# Nanobody design against an integrase core domain

The target was the integrase core domain from Eubacteriales: MHKKPINHKRVERIMQECCLFSKSCKKYICTTDSDHDELIADNLIDRDFTAEEPDSKMLSDTTVITTGQGKLYVAGILDLYGDMPVGIAMSTRNDKKLVMDAFDDMIMRGCGKPGCIIHSDRGSTYCATEYRQLISKHDFLCSMSRKGDCWDNAPMESFWGKMKSEWLSDKYDTIQQAKRDVYEYVWHFYPKERPHETFGYLTPDEFYRQGKNEV

Starting nanobody, numbered sequentially along the chain: QVQLQESGGGLVQAGGSLRLSCTASGRTDSIYPMGWFRQAPGKEREFVATVIWSEDFTDYADSVKGRFTISRDNAKNTVYLQMNSLKPEDTAVYYCAAGLGYGGRRPSYWDYWGQGTQVTVSS

Modelled complex:
């Protein structure tokens, strides 16, 4: 197969092009999206992942964990001020209820405020009318990636990658085992114990709480 | 500031049942998990059970699994621990705990604690 050497940079470029034009991204969006494109929100992030204050700019995304009892879908919301997880929900079904439950979890935690941007990809769950209505009810601004642009959600994808590589087991027998590990990572290890050089070695929780300090 | 008030402790014979209650008051709009810990004389405080606000996730110590059931009534800001098939080794002070969005099996994961209620199980 590899009698000719493959240029390392060419492989990286091909993988990057596949990400930008990924059939799973486009196919997932396109196979569910022909009527779906009429509900797409503008992109209010445009790769600007900076946030000057908490509760102003957030990313949302869903990932999957395989267990012996089936798949566990995890919807998460990340505040770009400190890369702080502020909402999470998990379900065996990847549907609009999952993403709405994550939003409700964030609201219950007292995170977000009117005018907050919440960004997602163009997945069908995030474009659901009921989800859009929930966002509008709380005066958030809905934002979505441009068609075929995977880069607008990179910090959230990085968060999932860290969780899976640093904390989750390679194998789970049950949904309960996976849920316990996700909750512990999201609520305790990541926000309170994981050091981050970018924030002067503050944890995400320390950085986020400093920004919310109204002293 | 959140205050937790336990009730329902007492003396019961082995094999019996008790139901503990814990009501949260004060600023409770950000209380997410609630749970129970217990401490026998001369021992460290140990995890008993936890439930998140939606009840989609509960967790139990192995020593009580199948005998104890945690539940909550979010309208009353109250968590319950139904304790069945009680054994003398369940004798302890039971503490209610609540977190500002965090919980789990270690006491350090919890932000607020009740004063405790004594449960005594006689042979």
């Amino acid at each position: 197969m590899h009698k000719k050497p493959i240029n390392h940079k060419r492989v990286e470029r091909i993988m990057q092009e596949c990400c930008l034009f990924s059939k799973s991204c486009k196919k997932y969006i396109c196979t569910t999206d022909s009527d779906h494109d009429e509900l797409i929100a503008d992109n209010l992030i445009d790769r600007d992942f900076t946030a000057e204050e908490p509760d102003s700019k957030m990313l949302s995304d869903t990932t999957v964990i395989t267990t012996g009892q089936g798949k566990l879908y995890v919807a998460g919301i990340l505040d770009l001020y400190g890369d702080m997880p502020v909402g999470i929900a998990m379900s065996t079904r990847n549907d609009k209820k999952l993403v709405m439950d994550a939003f409700d979890d964030m609201i219950m935690r007292g995170c977000g405020k009117p005018g907050c941007i919440i960004h997602s990809d163009r997945g069908s769950t995030y474009c659901a009318t009921e989800y859009r209505q929930l966002i509008s009810k709380h005066d958030f601004l809905c934002s979505m990636s441009r068609k075929g642009d995977c880069w607008d959600n990179a910090p959230m994808e990085s968060f999932w990658g860290k969780m899976k590589s640093e904390w989750l087991s390679d194998k789970y027998d049950t949904i309960q085992q996976a849920k316990r590990d996700v909750y512990e990572y999201v609520w305790h290890f990541y926000p309170k114990e994981r050091p981050h050089e970018t924030f002067g070695y503050l944890t995400p929780d320390e950085f986020y709480r400093q920004g919310k300090n109204e002293v | 500031q959140v205050q937790l008030q336990e009730s329902g402790g007492g003396l019961v014979q082995a094999g019996g049942s008790l139901r503990l209650s814990c009501t949260a008051s004060g600023r409770t709009d950000s209380i997410y998990p609630m749970g129970w810990f217990r401490q026998a004389p001369g021992k460290e405080r140990e995890f008993v059970a936890t439930v998140i606000w939606s009840e989609d996730f509960t967790d139990y110590a192995d020593s009580v699994k199948g005998r104890f059931t945690i539940s909550r009534d979010n309208a009353k800001n109250t968590v319950y621990l139904q304790m069945n098939s009680l054994k003398p080794e369940d004798t302890a002070v039971y503490y209610c705990a609540a977190g500002l969005g965090y919980g789990g099996r270690r006491p350090s994961y919890w932000d607020y604690w009740g004063q405790g209620t004594q449960v005594t199980v006689s042979s």

All structures and effects on binding described here came from computational prediction, and none was measured in a laboratory.

## 1. Gly101Asp

Gly101Asp, in the binder's CDR3, rendered the nanobody more potent in its predicted binding. Glycine had offered only a backbone hydrogen bond to target Arg109, whereas aspartate rested against target Trp187 and formed a salt bridge with target Lys192. That charge pairing probably helped, although contacts in CDR2 also shifted. The substitution was kept.

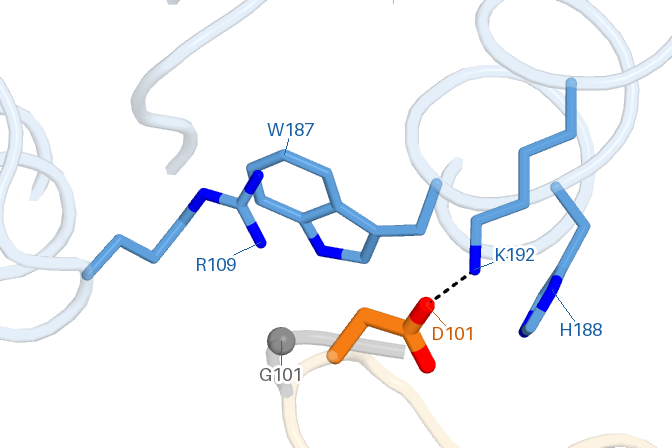
Gly101Asp near target Arg109, Trp187 and Lys192, with the old residue in gray, the new one in orange and the target's residues in blue. Here and below, any dashes link polar atoms that lie close in one sampled model; only those that persist from model to model count as bonds in the text.

## 2. Glu55Gln and Gly99Ala

Carrying Glu55Gln in CDR2 and Gly99Ala in CDR3, the binder formed a far weaker predicted interaction than the best design so far, with no reliable binding pose. Neither original residue had touched the target consistently, so the contacts did not explain the loss. The pair was discarded.

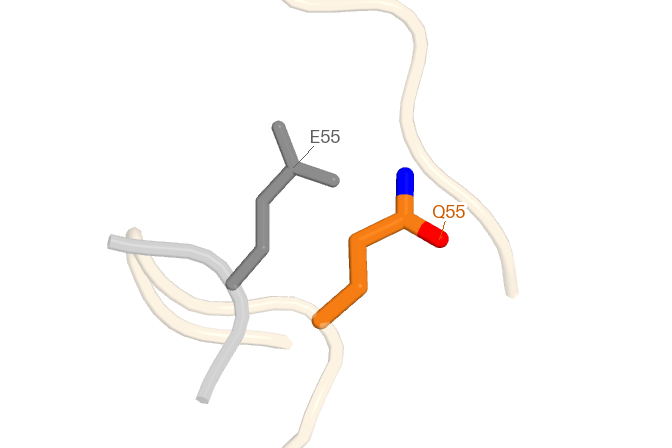
Glu55Gln, with no target residue close enough to be drawn.

## 3. Glu55Gln

Alone, Glu55Gln looked like a step backward in the predictions and was not kept. Unlike the glutamate, binder Gln55 hydrogen-bonded to target Asp105, Tyr183 and the Ile88 backbone, and a few contacts appeared elsewhere. However, binder Trp53 lost its hold on target Asp104 and Asp105, which may have outweighed those gains.

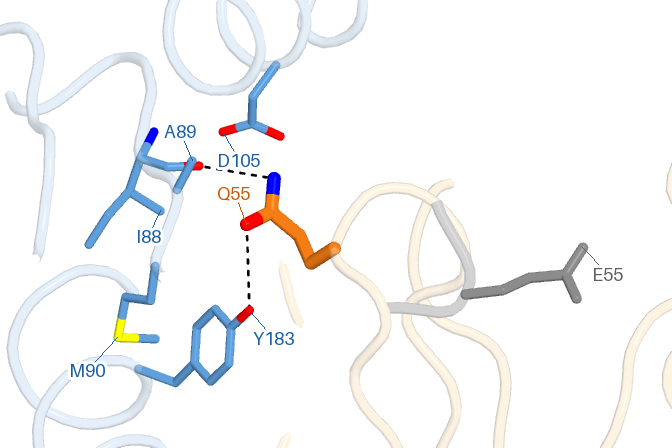
Glu55Gln near target Ile88, Asp105 and Tyr183, with the old binder laid onto the new pose.

## 4. Ser54Tyr

Our calculations indicated that Ser54Tyr in CDR2 strongly disfavored complex formation, and it was dropped. The serine had made no steady target contact, yet with tyrosine the binder could not be placed with confidence. There may have been too little room for an aromatic ring.

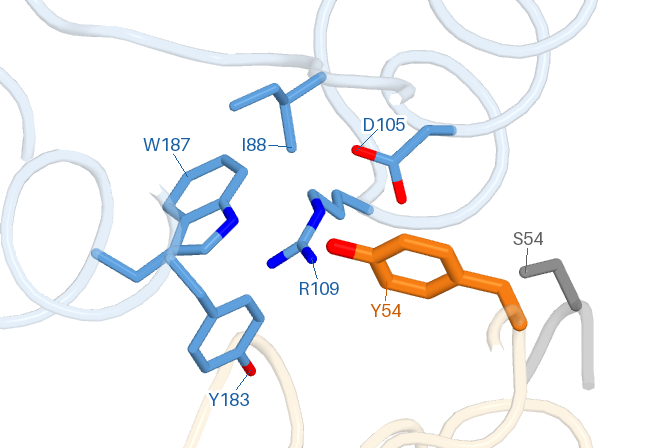
Ser54Tyr near target Ile88, Asp105, Tyr183 and Trp187.

## 5. Pro33Ser, Glu55Gln, Leu100Glu and Asp101Thr

When Pro33Ser, Glu55Gln, Leu100Glu and Asp101Thr were introduced into the best design so far, predicted binding improved, and all four were carried forward. Binder Gln55 again hydrogen-bonded to target Asp105, Tyr183 and the Ile88 backbone. Its amide can donate hydrogen bonds, which a charged glutamate cannot. Binder Thr101 stayed against target Trp187 but gave up the salt bridge to Lys192.

Binder position 33, in CDR1, had no steady target contact before or after, and position 100 lost its backbone hydrogen bond to target Arg109. Binder Ile52 and Ser54 gained packing against target Tyr183 and Met108, respectively, while binder Trp53 lost the same contacts as in variant 3. No single substitution could be credited.

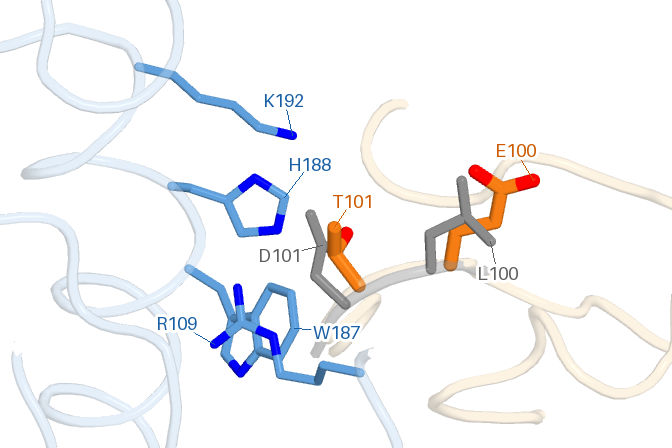
Asp101Thr and Leu100Glu near target Arg109, Trp187 and Lys192.

## 6. Tyr32Phe, Gln55Ser, Thr101Gly and Arg105Tyr

Together, Tyr32Phe, Gln55Ser, Thr101Gly and Arg105Tyr were predicted to render the binder far less potent, leaving no dependable pose, and were rejected. In CDR1, phenylalanine lacked the hydroxyl of Tyr32, a residue that had hydrogen-bonded to target Asp105 and Trp187. Serine was probably too short to reach the partners of binder Gln55. Binder Thr101 and Arg105 had lain against target Trp187 and Arg180, respectively, so any of the four changes could have contributed.

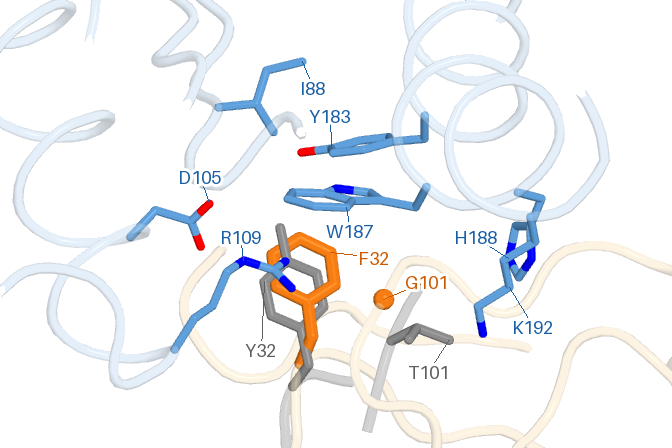
Tyr32Phe and Thr101Gly near target Asp105, Tyr183 and Trp187.

## 7. Asp56Arg, Thr101Arg, Tyr102Asp and Tyr109Gly

With Asp56Arg, Thr101Arg, Tyr102Asp and Tyr109Gly, the modelled interaction was far weaker than that of the best design so far, and its geometry was uncertain. In CDR3, Tyr102 had covered target Tyr183, Glu184 and Trp187, while Tyr109 had met target Glu184 and His188. Losing both rings was plausibly costly, and the arginines may have been repelled by target Lys179 and Lys192. None of the four was kept.

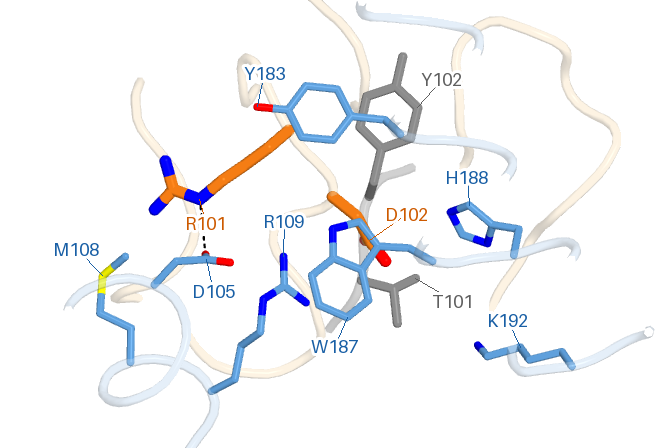
Tyr102Asp and Thr101Arg near target Tyr183, Trp187, His188 and Lys192.

## 8. Phe57Gln

Honestly, the Phe57Gln variant looked like a large step backward in the model, and it was set aside. This CDR2 ring had nestled against target Gln176, Lys179 and Tyr183, and no convincing complex emerged without it. A flexible polar amide was presumably a poor replacement for a flat hydrophobic surface.

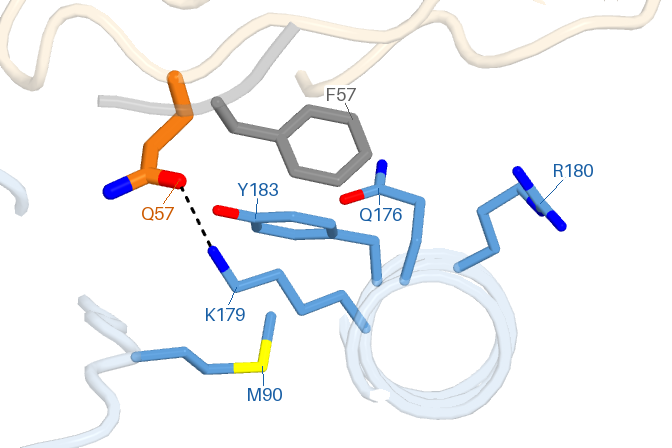
Phe57Gln near target Gln176, Lys179, Arg180 and Tyr183.

## 9. Ile52Leu and Gly99Ala

Our calculations indicated that Ile52Leu with Gly99Ala favored complex formation, and both were retained. Leu52 in CDR2 leaned on target Tyr183 as isoleucine had, and binder Ala99, like the glycine, made no steady target contact. Binder Arg105 stopped pressing against the like-charged target Arg180, but the contacts gave no clear explanation. Gly99Ala had also been part of the poor variant 2, suggesting that its effect depended on the surrounding sequence.

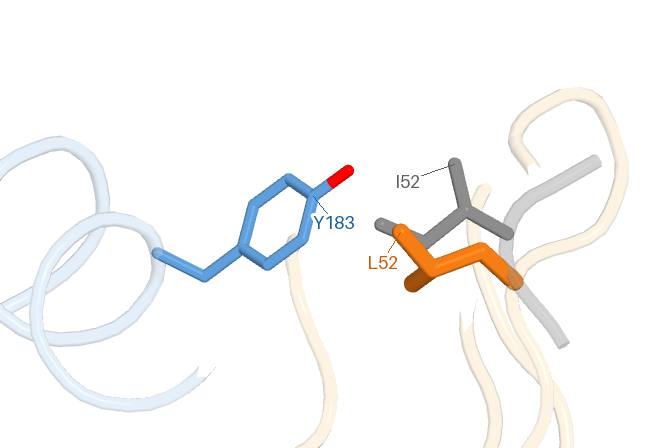
Ile52Leu beside target Tyr183.

## 10. Leu52Ile and Thr101Gly

When Leu52Ile and Thr101Gly were introduced, predicted binding was essentially unchanged, so the best design so far kept Leu52 and Thr101. Isoleucine preserved the contact with target Tyr183, whereas glycine only grazed target Trp187. Unless the two effects cancelled, neither the branching at binder position 52 nor the threonine side chain mattered much.

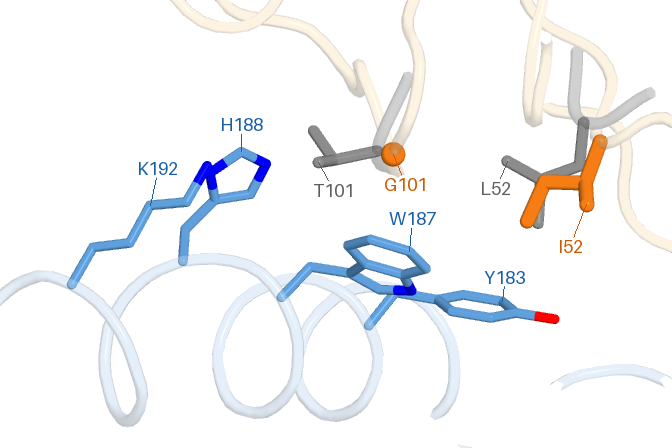
Thr101Gly and Leu52Ile near target Tyr183 and Trp187.

## 11. Tyr32Leu, Asp59Gly, Tyr102Phe and Tyr109Arg

Tyr32Leu, Asp59Gly, Tyr102Phe and Tyr109Arg rendered the binder far less potent in the predictions and were not adopted. No trustworthy pose remained. Asp59 in CDR2 had supplied a salt bridge to target Arg180 and a hydrogen bond to target Gln176, and glycine had no side chain to offer. Three interface tyrosines changed at the same time, so the cause could not be narrowed down.

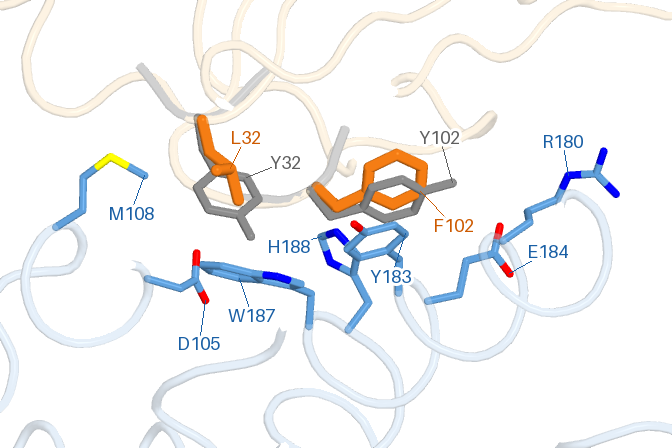
Tyr102Phe and Tyr32Leu near target Asp105, Glu184 and Trp187, with the variant laid onto the earlier design's pose.

## 12. Tyr102Val

Carrying Tyr102Val, the binder formed a weaker computed interaction than the best design so far, and tyrosine stayed. Valine still touched target Tyr183 and Trp187 and kept the backbone hydrogen bond to target His188, but it no longer reached Glu184. The smaller side chain probably covered too little of this target helix.

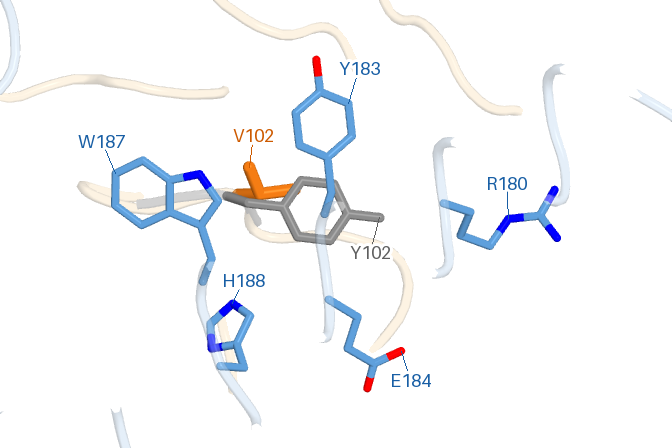
Tyr102Val near target Tyr183, Glu184, Trp187 and His188.

## 13. Leu52Glu and Tyr102Leu

The variant with Leu52Glu and Tyr102Leu looked like a major setback in the predictions, with no well-defined pose, and was discarded. Glutamate put a charge where leucine had packed against target Tyr183, and leucine at binder position 102 removed a ring from the same patch. Burying a carboxylate is usually costly, although neither substitution was tested alone.

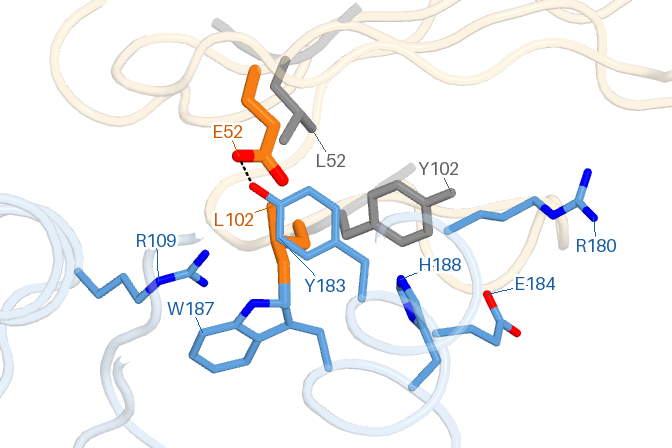
Tyr102Leu and Leu52Glu near target Tyr183, Glu184 and Trp187.

## 14. Tyr102Trp

The calculations indicated that Tyr102Trp disfavored complex formation, so it was not kept. Like valine, tryptophan held on to target Tyr183, Trp187 and His188 but lost Glu184. Binder Thr101 also came away from target Trp187. With a smaller and a larger residue both falling short, shape seemed to matter more than bulk.

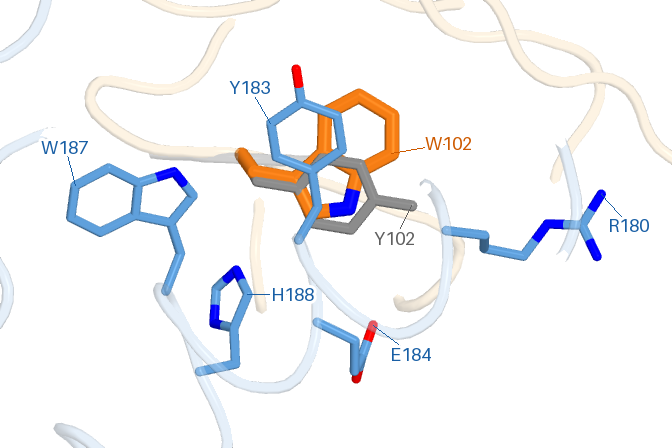
Tyr102Trp near target Tyr183, Glu184, Trp187 and His188.

## 15. Tyr32Arg, Gln55Tyr, Asp59Tyr and Thr101Val

When Tyr32Arg, Gln55Tyr, Asp59Tyr and Thr101Val were introduced, predicted binding weakened sharply and the binder's placement became unreliable. The set replaced both residues that had hydrogen-bonded to target Asp105 and removed the acidic partner of target Arg180. Those losses seemed likelier causes than the similarly sized valine beside target Trp187. The variant was dropped.

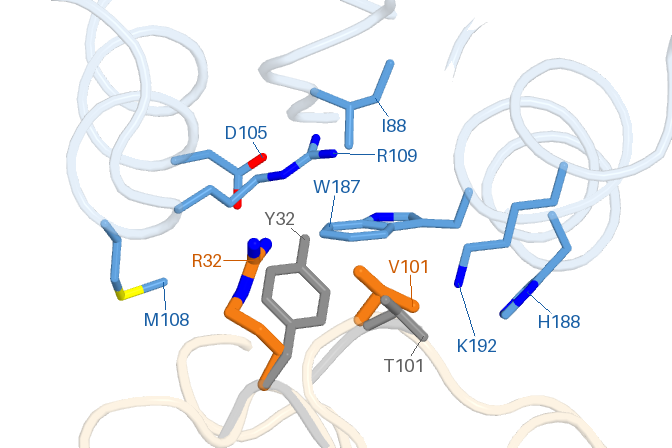
Tyr32Arg and Thr101Val near target Asp105, Met108 and Trp187, with the variant laid onto the earlier design's pose.

## 16. Tyr32Ser and Tyr109Arg

Tyr32Ser with Tyr109Arg was predicted to render the binder far less potent, without a credible pose, and was rejected. Serine was probably too small to span target Asp105, Met108 and Trp187 as binder Tyr32 had. Arginine may also have fitted poorly where the other ring had rested on target Glu184 and His188.

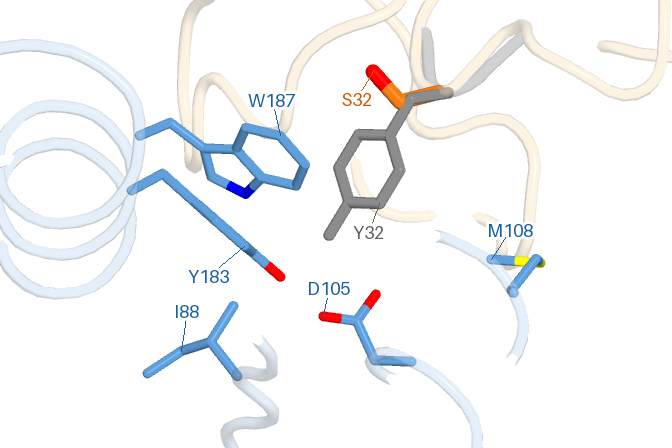
Tyr32Ser near target Asp105, Met108 and Trp187.

## The resulting design and the target's preferences

The best design overall was variant 9, which had a confidently modelled interface and was predicted to bind far better than the starting nanobody. It differed from the start by Pro33Ser, Ile52Leu, Glu55Gln, Gly99Ala, Leu100Glu and Gly101Thr.

Final sequence: QVQLQESGGGLVQAGGSLRLSCTASGRTDSIYSMGWFRQAPGKEREFVATVLWSQDFTDYADSVKGRFTISRDNAKNTVYLQMNSLKPEDTAVYYCAAAETYGGRRPSYWDYWGQGTQVTVSS

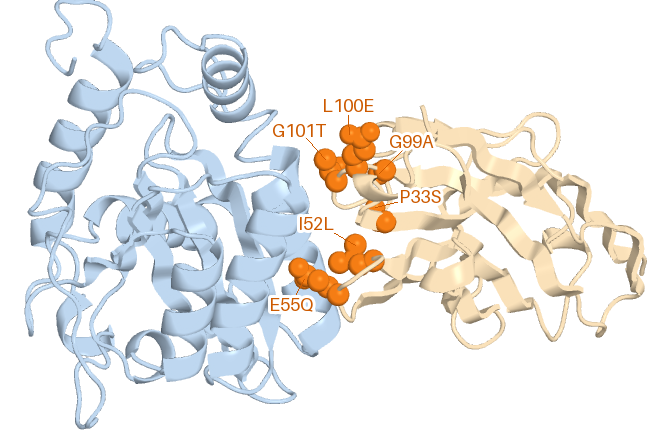
The whole final complex, with the target in pale blue, the binder in pale orange and the side chains that differ from the start as orange spheres.

The predictions favored aromatic side chains along the target's helical face from Gln176 to His188. Single substitutions gave the clearest evidence: binder position 57 preferred phenylalanine to glutamine, and position 102 preferred tyrosine to valine or tryptophan. Binder Tyr32 and Tyr109 also appeared important, although they were changed only in combinations. Leucine or isoleucine at binder position 52 suited target Tyr183, and position 101 was comparatively tolerant.

Around this packing, the favored design paired binder Asp59 with target Arg180 and directed the Gln55 amide toward target Ile88, Asp105 and Tyr183, though that glutamine was unfavorable when introduced alone. The predictions argued against a bulky ring at binder position 54 and, less directly, against a charge at position 52 or removing the hydrogen-bonding partners of target Asp105.